# Shaping a minibinder against a Bacillus endonuclease

A tryptophan on a β-strand is the landmark of this site, a broad aromatic surface amid loops rich in arginine and other polar residues. It belongs to a group I intron-associated PD-(D/E)XK endonuclease from Bacillus, and facing it is a helical minibinder of 81 residues.

Target sequence: MAHKEETIGKFAELIARAALMAAGWSGVSKPETEEPYDILAAEPVTGAIKRIQVKTIRDRRDSRGCLTVSGRKNTGQAYTKADTDYFIGVLIEDHETKAYMFECRNITDYWMPRKNEGVRAWHELKLNLDRAFLAALENEAEAV

Starting binder: MSRILNPAELREEIRSDMRKFVRKNRSGGSTASQSELIEDFKDYFLFEAAYEAEALGPGTEDLIEAYLAQFDYEELLALAQ

In silico complex, binder last:
């Protein structure tokens, strides 16, 4: 496997798009041009278009007690709100893959908060597609 | 690393760690304001302190959080510079 990091990154992008679809996001697409974000998608209910950068989660629990995501570009500079609206961190474990979504806050490093609440919260995107859930979101969107 | 129960050591740890946190973000081109970085740092540091506090018993996290609220973080950051 000569390109392990590239394969892992591509896998994370596929997982992120699947997780968004299962969460009721629409228009989930990859930009045709080179952009600082990996995904364009519309929020459930509101339809607001958002830019999303995909990252793999680093497990720092043995040194910092938390899961982390690098908010840096390949140049070493931080992603900002001019670049992306959200991150999706993908945690790849031996027997399970998880996706978490959180806001871009213009900083170089992110961690899952201990009390995972508020504007800093990492929101898990389940990979299970639930048709009743999706139907409920469509009904809510029509009522708005 | 028993700084949770020693206020003077805790203050010095906050100052040191906050300086590193801010320097890392500044060198990385962060556009976050100083107040935004301080708020993120407080949550980061509470995470580490709360991890240690769970070993000490229930309710310790709330006491540490209340104690951390006493500091003037902008003053501490200015002194660390």
């Amino acid at each position: 496997m000569a390109h392990k990091e590239e394969t892992i990154g591509k896998f994370a992008e596929l997982i992120a798009r699947a997780a968004l679809m299962a969460a009721g996001w629409s228009g989930v697409s990859k930009p045709e041009t080179e952009e600082p974000y990996d995904i364009l998608a519309a929020e459930p209910v509101t339809g607001a278009i958002k830019r999303i950068q995909v990252k793999t989660i680093r497990d720092r629990r043995d040194s910092r007690g938390c899961l982390t995501v690098s908010g840096r570009k390949n140049t070493g500079q931080a992603y900002t709100k001019a670049d992306t609206d959200y991150f999706i961190g993908v945690l790849i474990e031996d027997h399970e893959t998880k996706a978490y979504m959180f806001e871009c806050r213009n900083i170089t490093d992110y961690w899952m908060p201990r009390k995972n609440e508020g504007v800093r919260a990492w929101h898990e995107l389940k990979l299970n597609l639930d048709r009743a859930f999706l139907a409920a979101l469509e009904n809510e969107a029509e009522a708005v | 690393m028993s700084r949770i129960l020693n206020p003077a050591e805790l203050r010095e740890e906050i100052r040191s760690d906050m300086r590193k946190f801010v320097r890392k973000n500044r060198s990385g081109g962060s556009t976050a304001s100083q107040s935004e970085l301080i708020e993120d740092f407080k949550d980061y540091f509470l995470f580490e302190a709360a991890y240690e506090a769970e070993a000490l018993g229930p309710g310790t996290e709330d006491l540490i959080e209340a104690y951390l609220a006493q500091f003037d973080y902008e003053e501490l950051l200015a002194l660390a510079q």

All structures and changes in binding described here are computed, and none is measured.

In the starting model, binder F21 and Y44 rest against that tryptophan, target W111. The end of helix 1 and the following loop meet target N106 and T108, while acidic residues on helices 2 and 3 pair with target arginines. Each trial alters the parent, meaning the best design so far, and is judged against it. Mutations always refer to the binder.

## 1. S30A

Placed in the parent, S30A favorably shifts predicted binding. The loop serine donates a hydrogen bond to the backbone of target N106, whereas alanine makes no lasting contact. The binder repositions: its T31 now hydrogen bonds to N106, although its G28 loses a backbone bond to target A78. Any benefit probably comes from this rearrangement. S30A is carried forward.

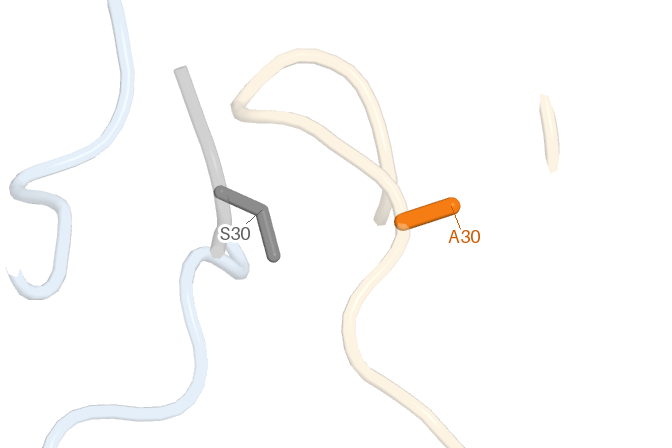
S30A, with the old binder overlaid on the new pose and no target residue near enough to draw; close-ups show old side chains in gray, new ones in orange and target residues in blue. These views use one predicted model apiece and draw its polar contacts as dashes; the text follows the consensus of the predictions, so the two can differ.

## 2. E61F

Following E61F, the binder is expected to hold the target less tightly. The glutamate on helix 3 forms a salt bridge with target R114, and the variant has no reliable modelled pose. A rigid aromatic ring may be a poor substitute for that charge pair in this parent, which is retained.

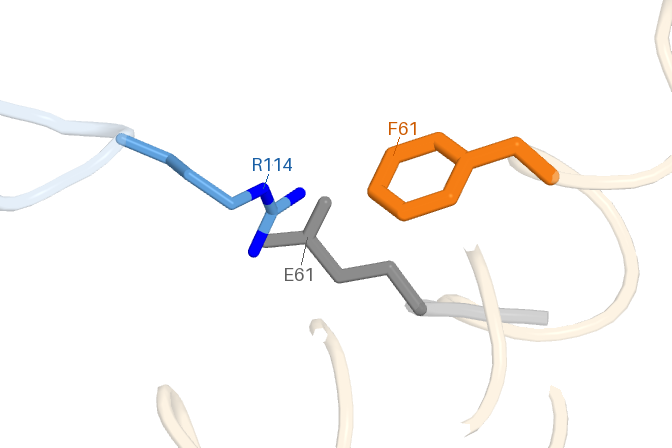
E61F beside target R114, with the variant overlaid on the parent's pose.

## 3. F21L

With F21L, predicted binding suffers. The phenylalanine on helix 1 lies against target W111, and with leucine the complex cannot be modelled with confidence. Leucine is also hydrophobic, but it presumably lacks the reach and flat face needed to meet the indole ring. F21 stays.

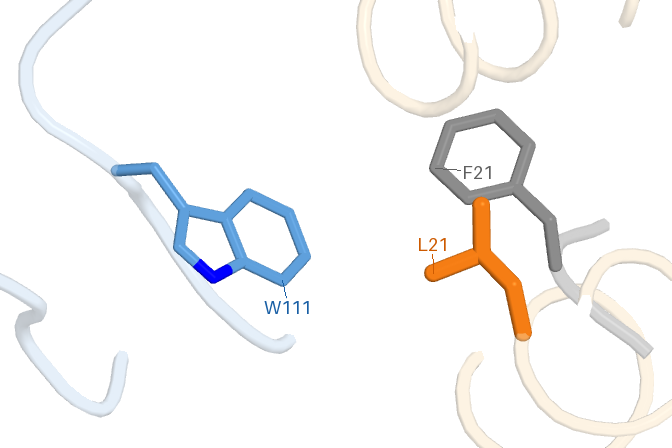
F21L and target W111.

## 4. E39N

Against the target, the E39N form is predicted to perform far worse than the parent. E39, on helix 2, packs against target R120, and the variant finds no dependable placement. Asparagine is shorter and neutral, so it likely gives up both contact and electrostatic attraction to the arginine. The mutation is dropped.

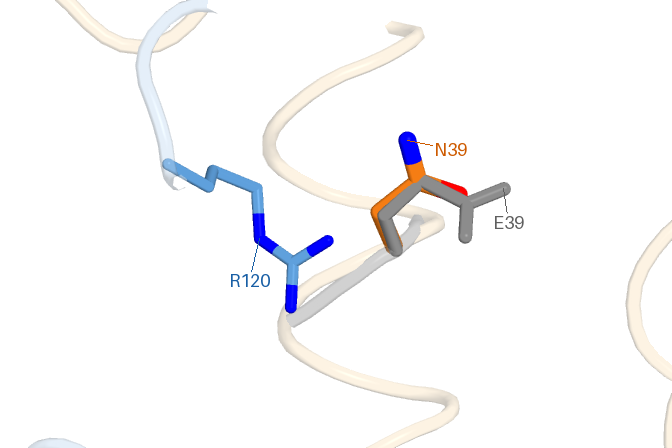
E39N near target R120, shown on the parent's pose.

## 5. E48L

In terms of modelled binding, E48L leaves the binder on a par with the parent. This helix 2 glutamate forms a salt bridge with target R64, which leucine only grazes. As the pose shifts, binder K24 pairs with target D109 and binder N25 engages target T108 more fully, perhaps offsetting the loss. With no clear gain, the parent stands.

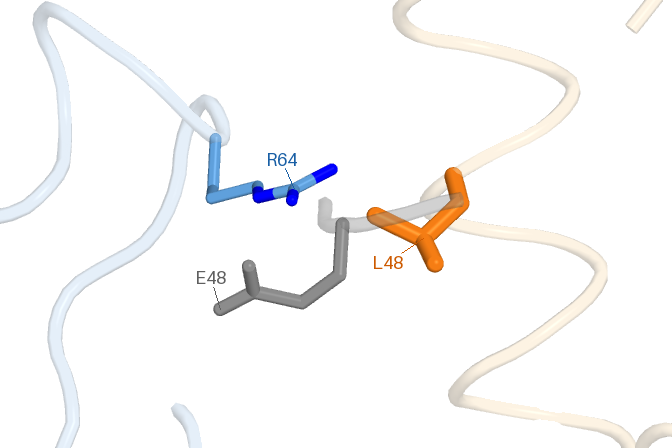
E48L and target R64, with the old binder overlaid on the new pose.

## 6. N25I

Introducing N25I shifts predicted binding sharply for the worse. Near the end of helix 1, the asparagine hydrogen bonds to target T108. Isoleucine has no polar side-chain atoms to continue that bond, a likely reason why no convincing pose emerges. N25 is kept.

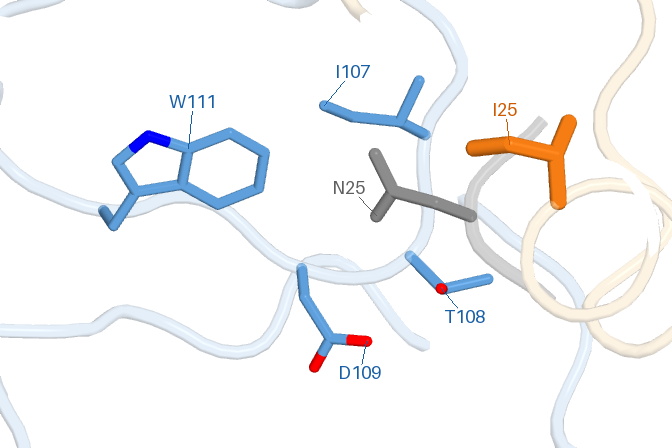
N25I among target I107, T108, D109 and W111.

## 7. D43W

After D43W, the binder is expected to bind much less tightly. The aspartate on helix 2 forms salt bridges with target R114 and R120, while the variant cannot be placed reliably. Tryptophan removes the negative charge and adds considerable bulk, and either change could spoil the fit. The parent is unchanged.

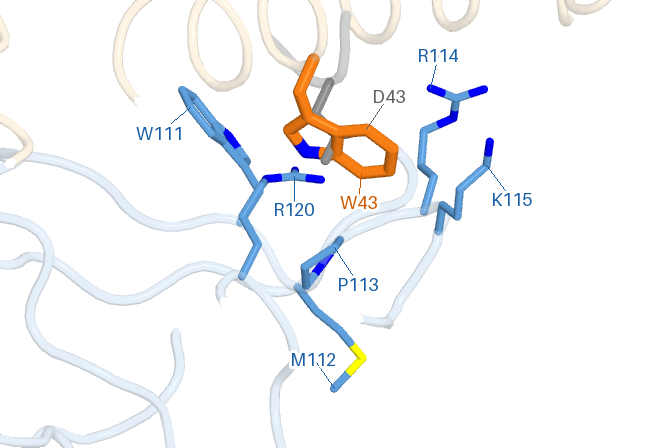
D43W on the parent's pose, with target W111, M112, P113, R114, K115 and R120.

## 8. R26Q/K42T/E61K

With R26Q/K42T/E61K, predicted binding suffers severely. In the parent, R26 on helix 1 packs against target I107 and sits near R105, while K42 on helix 2 lies near target K115. Removing these like-charge pairings looks helpful, but E61K turns the attraction to target R114 into a potential repulsion. The variant has no trustworthy pose, and the blame cannot be assigned to one mutation. All are discarded.

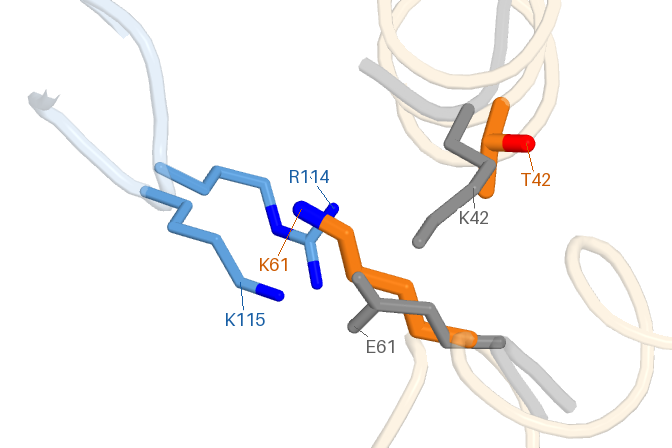
E61K and K42T with target R114 and K115, shown on the parent's pose.

## 9. F47A

The F47A form is predicted to perform better than the parent. The phenylalanine on helix 2 packs against target G65, C66, W111 and R114, whereas alanine just brushes R114. The binder settles into a new position where its N25 packs against target T108 and regains a hydrogen bond to that residue's backbone. The large ring may have been holding the binder away from a better fit. F47A is carried forward.

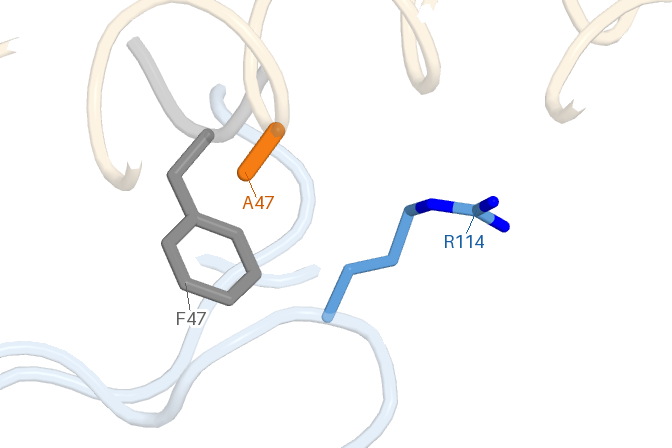
F47A and target R114, with the old binder overlaid on the new pose.

## 10. K24E/G28A/A49V

For modelled binding, K24E/G28A/A49V makes the binder superior to the parent. On helix 1, K24 pairs with target D109 but also lies near the like-charged R72; glutamate only skims R72 and T108. Position 28 keeps its backbone hydrogen bond to target A78, and alanine may steady the helix end. Position 49, on helix 2, has no persistent target contact in either form.

Elsewhere, binder T31 recovers its hydrogen bond to target N106. The individual contributions are unresolved, and all three mutations enter the parent.

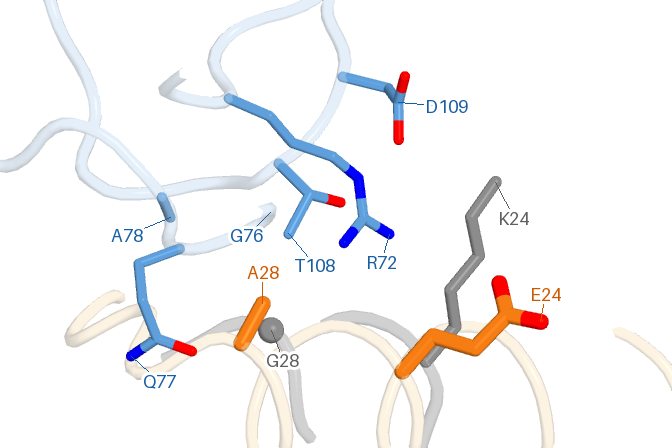
G28A and K24E with target R72, G76, Q77, A78, T108 and D109.

## 11. N25D

Placed in the parent, N25D shifts predicted binding very unfavorably. The asparagine now packs against target T108 and hydrogen bonds to both its side chain and its backbone. Aspartate has almost the same shape, yet yields no reliable pose. It cannot donate a hydrogen bond as the amide does, and it brings a negative charge near target D109, either of which could matter. N25 remains.

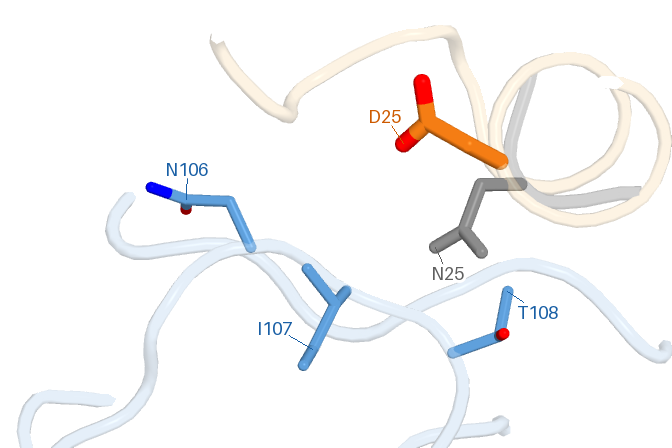
N25D with target N106, I107 and T108, shown on the parent's pose.

## 12. A32L

Following A32L, the binder is expected to bind far less tightly. This loop alanine packs against target N106 and shares a backbone hydrogen bond with it. Leucine touches both N106 and I107, but the backbone bond disappears, as do the bonds from neighboring binder T31 to N106. The larger side chain seems to pry the loop away from its polar partner, and it is not adopted.

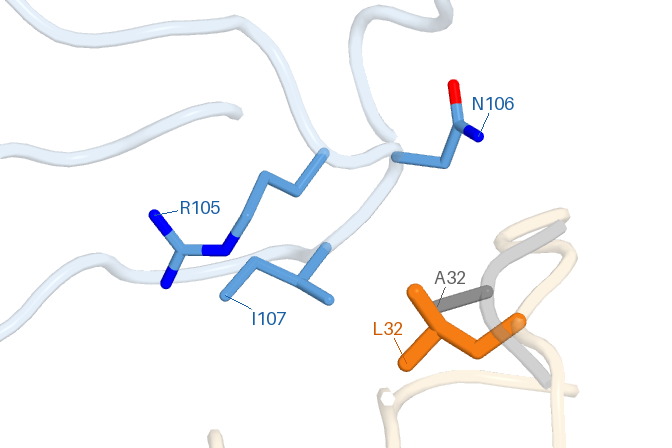
A32L beside target R105, N106 and I107.

## 13. N25R

With N25R, predicted binding deteriorates greatly. Arginine still packs against target T108 and adds a salt bridge to D109, but the asparagine's hydrogen bonds are gone, along with one from binder T31 to target N106. Together with the isoleucine and aspartate results, this suggests that the position needs a short, neutral amide. The parent keeps its asparagine.

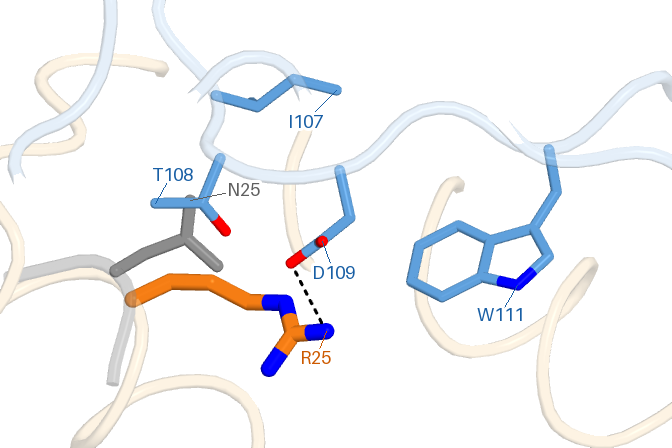
N25R among target I107, T108, D109 and W111.

## 14. G57S/T60I/E61L

Against the target, the G57S/T60I/E61L form is predicted to outperform the parent. Position 57 in a loop and position 60 on helix 3 make no sustained target contact before or after. E61 by now hardly reaches target R114, so little is sacrificed when leucine replaces it and packs against that arginine. Binder E48 also gains a salt bridge to target R60 and a hydrogen bond to W111.

Leucine may suit the hydrocarbon stem of R114, although the gain cannot be credited to it alone. All three mutations are carried forward.

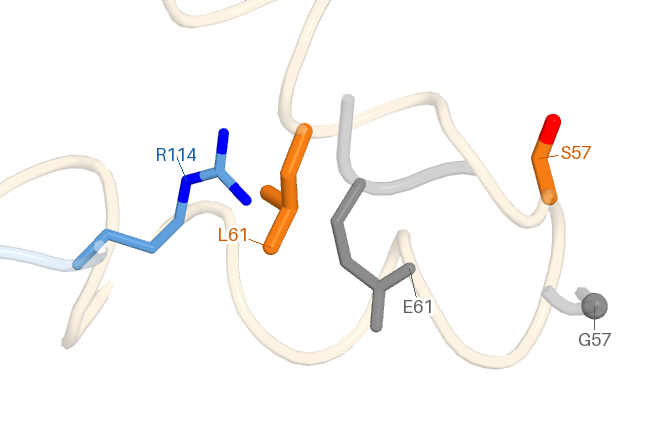
E61L and G57S, with target R114.

## 15. E24R

As far as predicted binding goes, E24R leaves the binder level with the parent. The glutamate makes only glancing contact with target T108, and arginine places a positive charge near target R72. That a charge reversal matters so little suggests that this position is peripheral. E24 is retained.

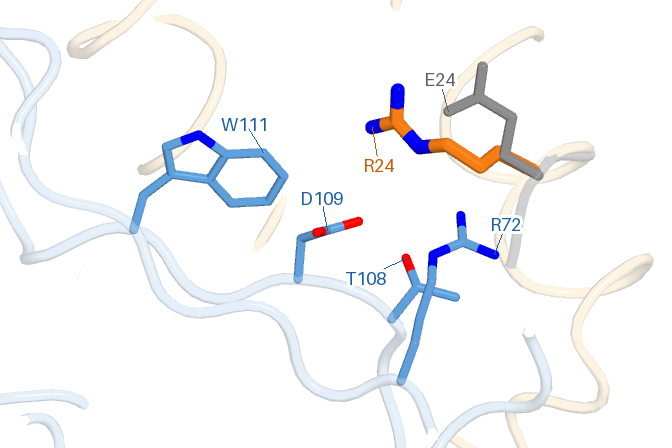
E24R with target R72, T108, D109 and W111.

## 16. K42Q/E48P/Q81R

Introducing K42Q/E48P/Q81R brings a large unfavorable shift in predicted binding. Neither K42 nor the terminal Q81 has a lasting target contact in the parent, but E48 pairs with target R60, packs against C66 and W111, and hydrogen bonds to W111. The variant cannot be positioned with confidence. Proline is the natural suspect, since it removes the carboxylate and tends to disrupt a helix, but it is not tested alone. The set is discarded.

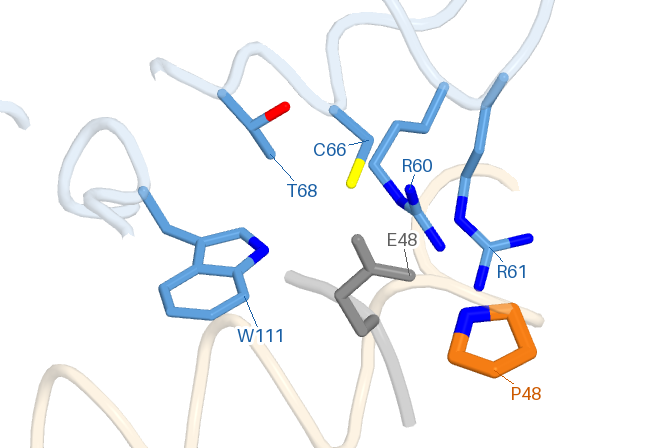
E48P on the parent's pose, with target R60, R61, C66, T68 and W111.

## 17. F21A

After F21A, the binder is expected to bind less tightly. Alanine loses the packing against target W111, and the hydrogen bond from binder E48 to W111 also disappears. As with leucine, a smaller side chain appears unable to stand in for the aromatic ring. F21 stays.

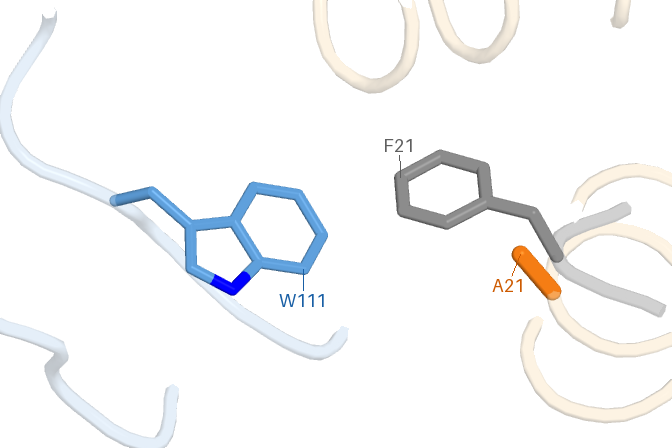
F21A and target W111.

## 18. D40G

With D40G, predicted binding improves. The helix 2 aspartate forms a salt bridge with target R105 and packs against I107, while glycine makes only faint contact with I107 and W111. Around it, binder N25 now packs against I107, binder E36 hydrogen bonds to target N106, and binder D43 meets W111, although F21 loses its contact there. Removing the side chain may let the surfaces nest better, outweighing the lost charge pair. D40G is carried forward.

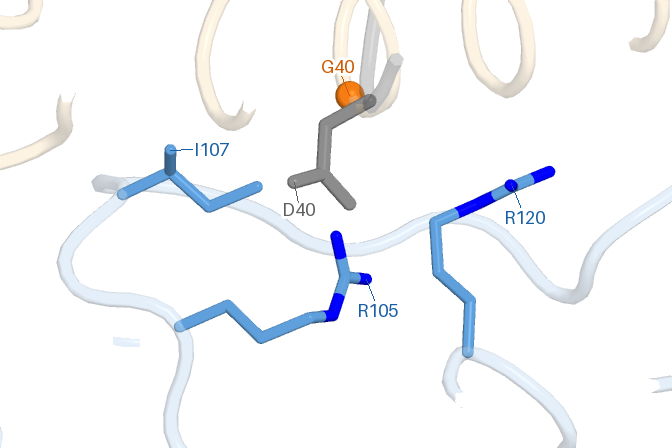
D40G with target R105, I107 and R120.

## The resulting design

The best design combines K24E, G28A, S30A, D40G, F47A, A49V, G57S, T60I and E61L. Its interface is modelled with confidence, and its predicted binding is far better than that of the starting binder.

Final binder: MSRILNPAELREEIRSDMRKFVRENRSAGATASQSELIEGFKDYFLAEVAYEAEALSPGILDLIEAYLAQFDYEELLALAQ

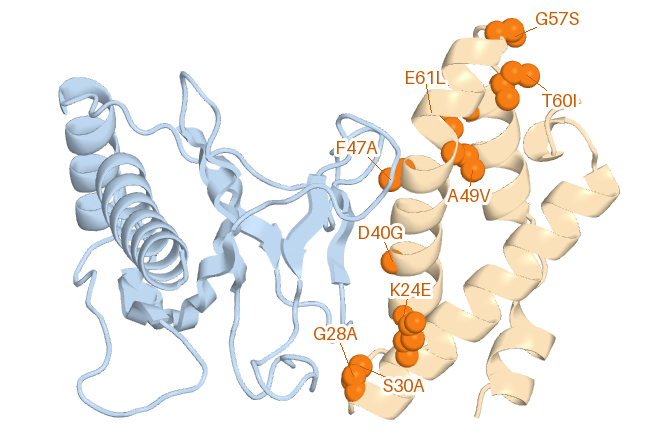
The whole final complex, with the target in pale blue, the binder in pale orange and side chains that differ from the start as orange spheres.

## What this target wants

The predictions favor precise hydrogen bonding along target N106 to T108. Binder position 25 calls for asparagine, with hydrophobic, acidic and long basic replacements all faring badly. Binder T31, A32 and E36 hold N106, and position 32 is best kept small. Nearby, the backbone of binder A28 bonds to target A78.

Around target W111, the models favor contact without crowding. Binder D43, Y44 and A47 pack against it, with alanine preferred to phenylalanine at 47 and glycine to aspartate at 40. Shrinking is not a general rule, however: phenylalanine at 21 beats both smaller residues tried, even though its contact with W111 is absent from the final model.

The target's basic patch is predicted to suit acidic partners supported by aliphatic packing. Binder E39 and D43 pair with target R120, D62 with R114, and E65 with R114 and K115, while L46 and L61 lie against R114. The changes to avoid are removing the acids at 39 and 43, placing bulky side chains at 32, 43 or 47, putting phenylalanine at 61, and trading hydrogen bonds to N106 and T108 for extra packing or a new salt bridge.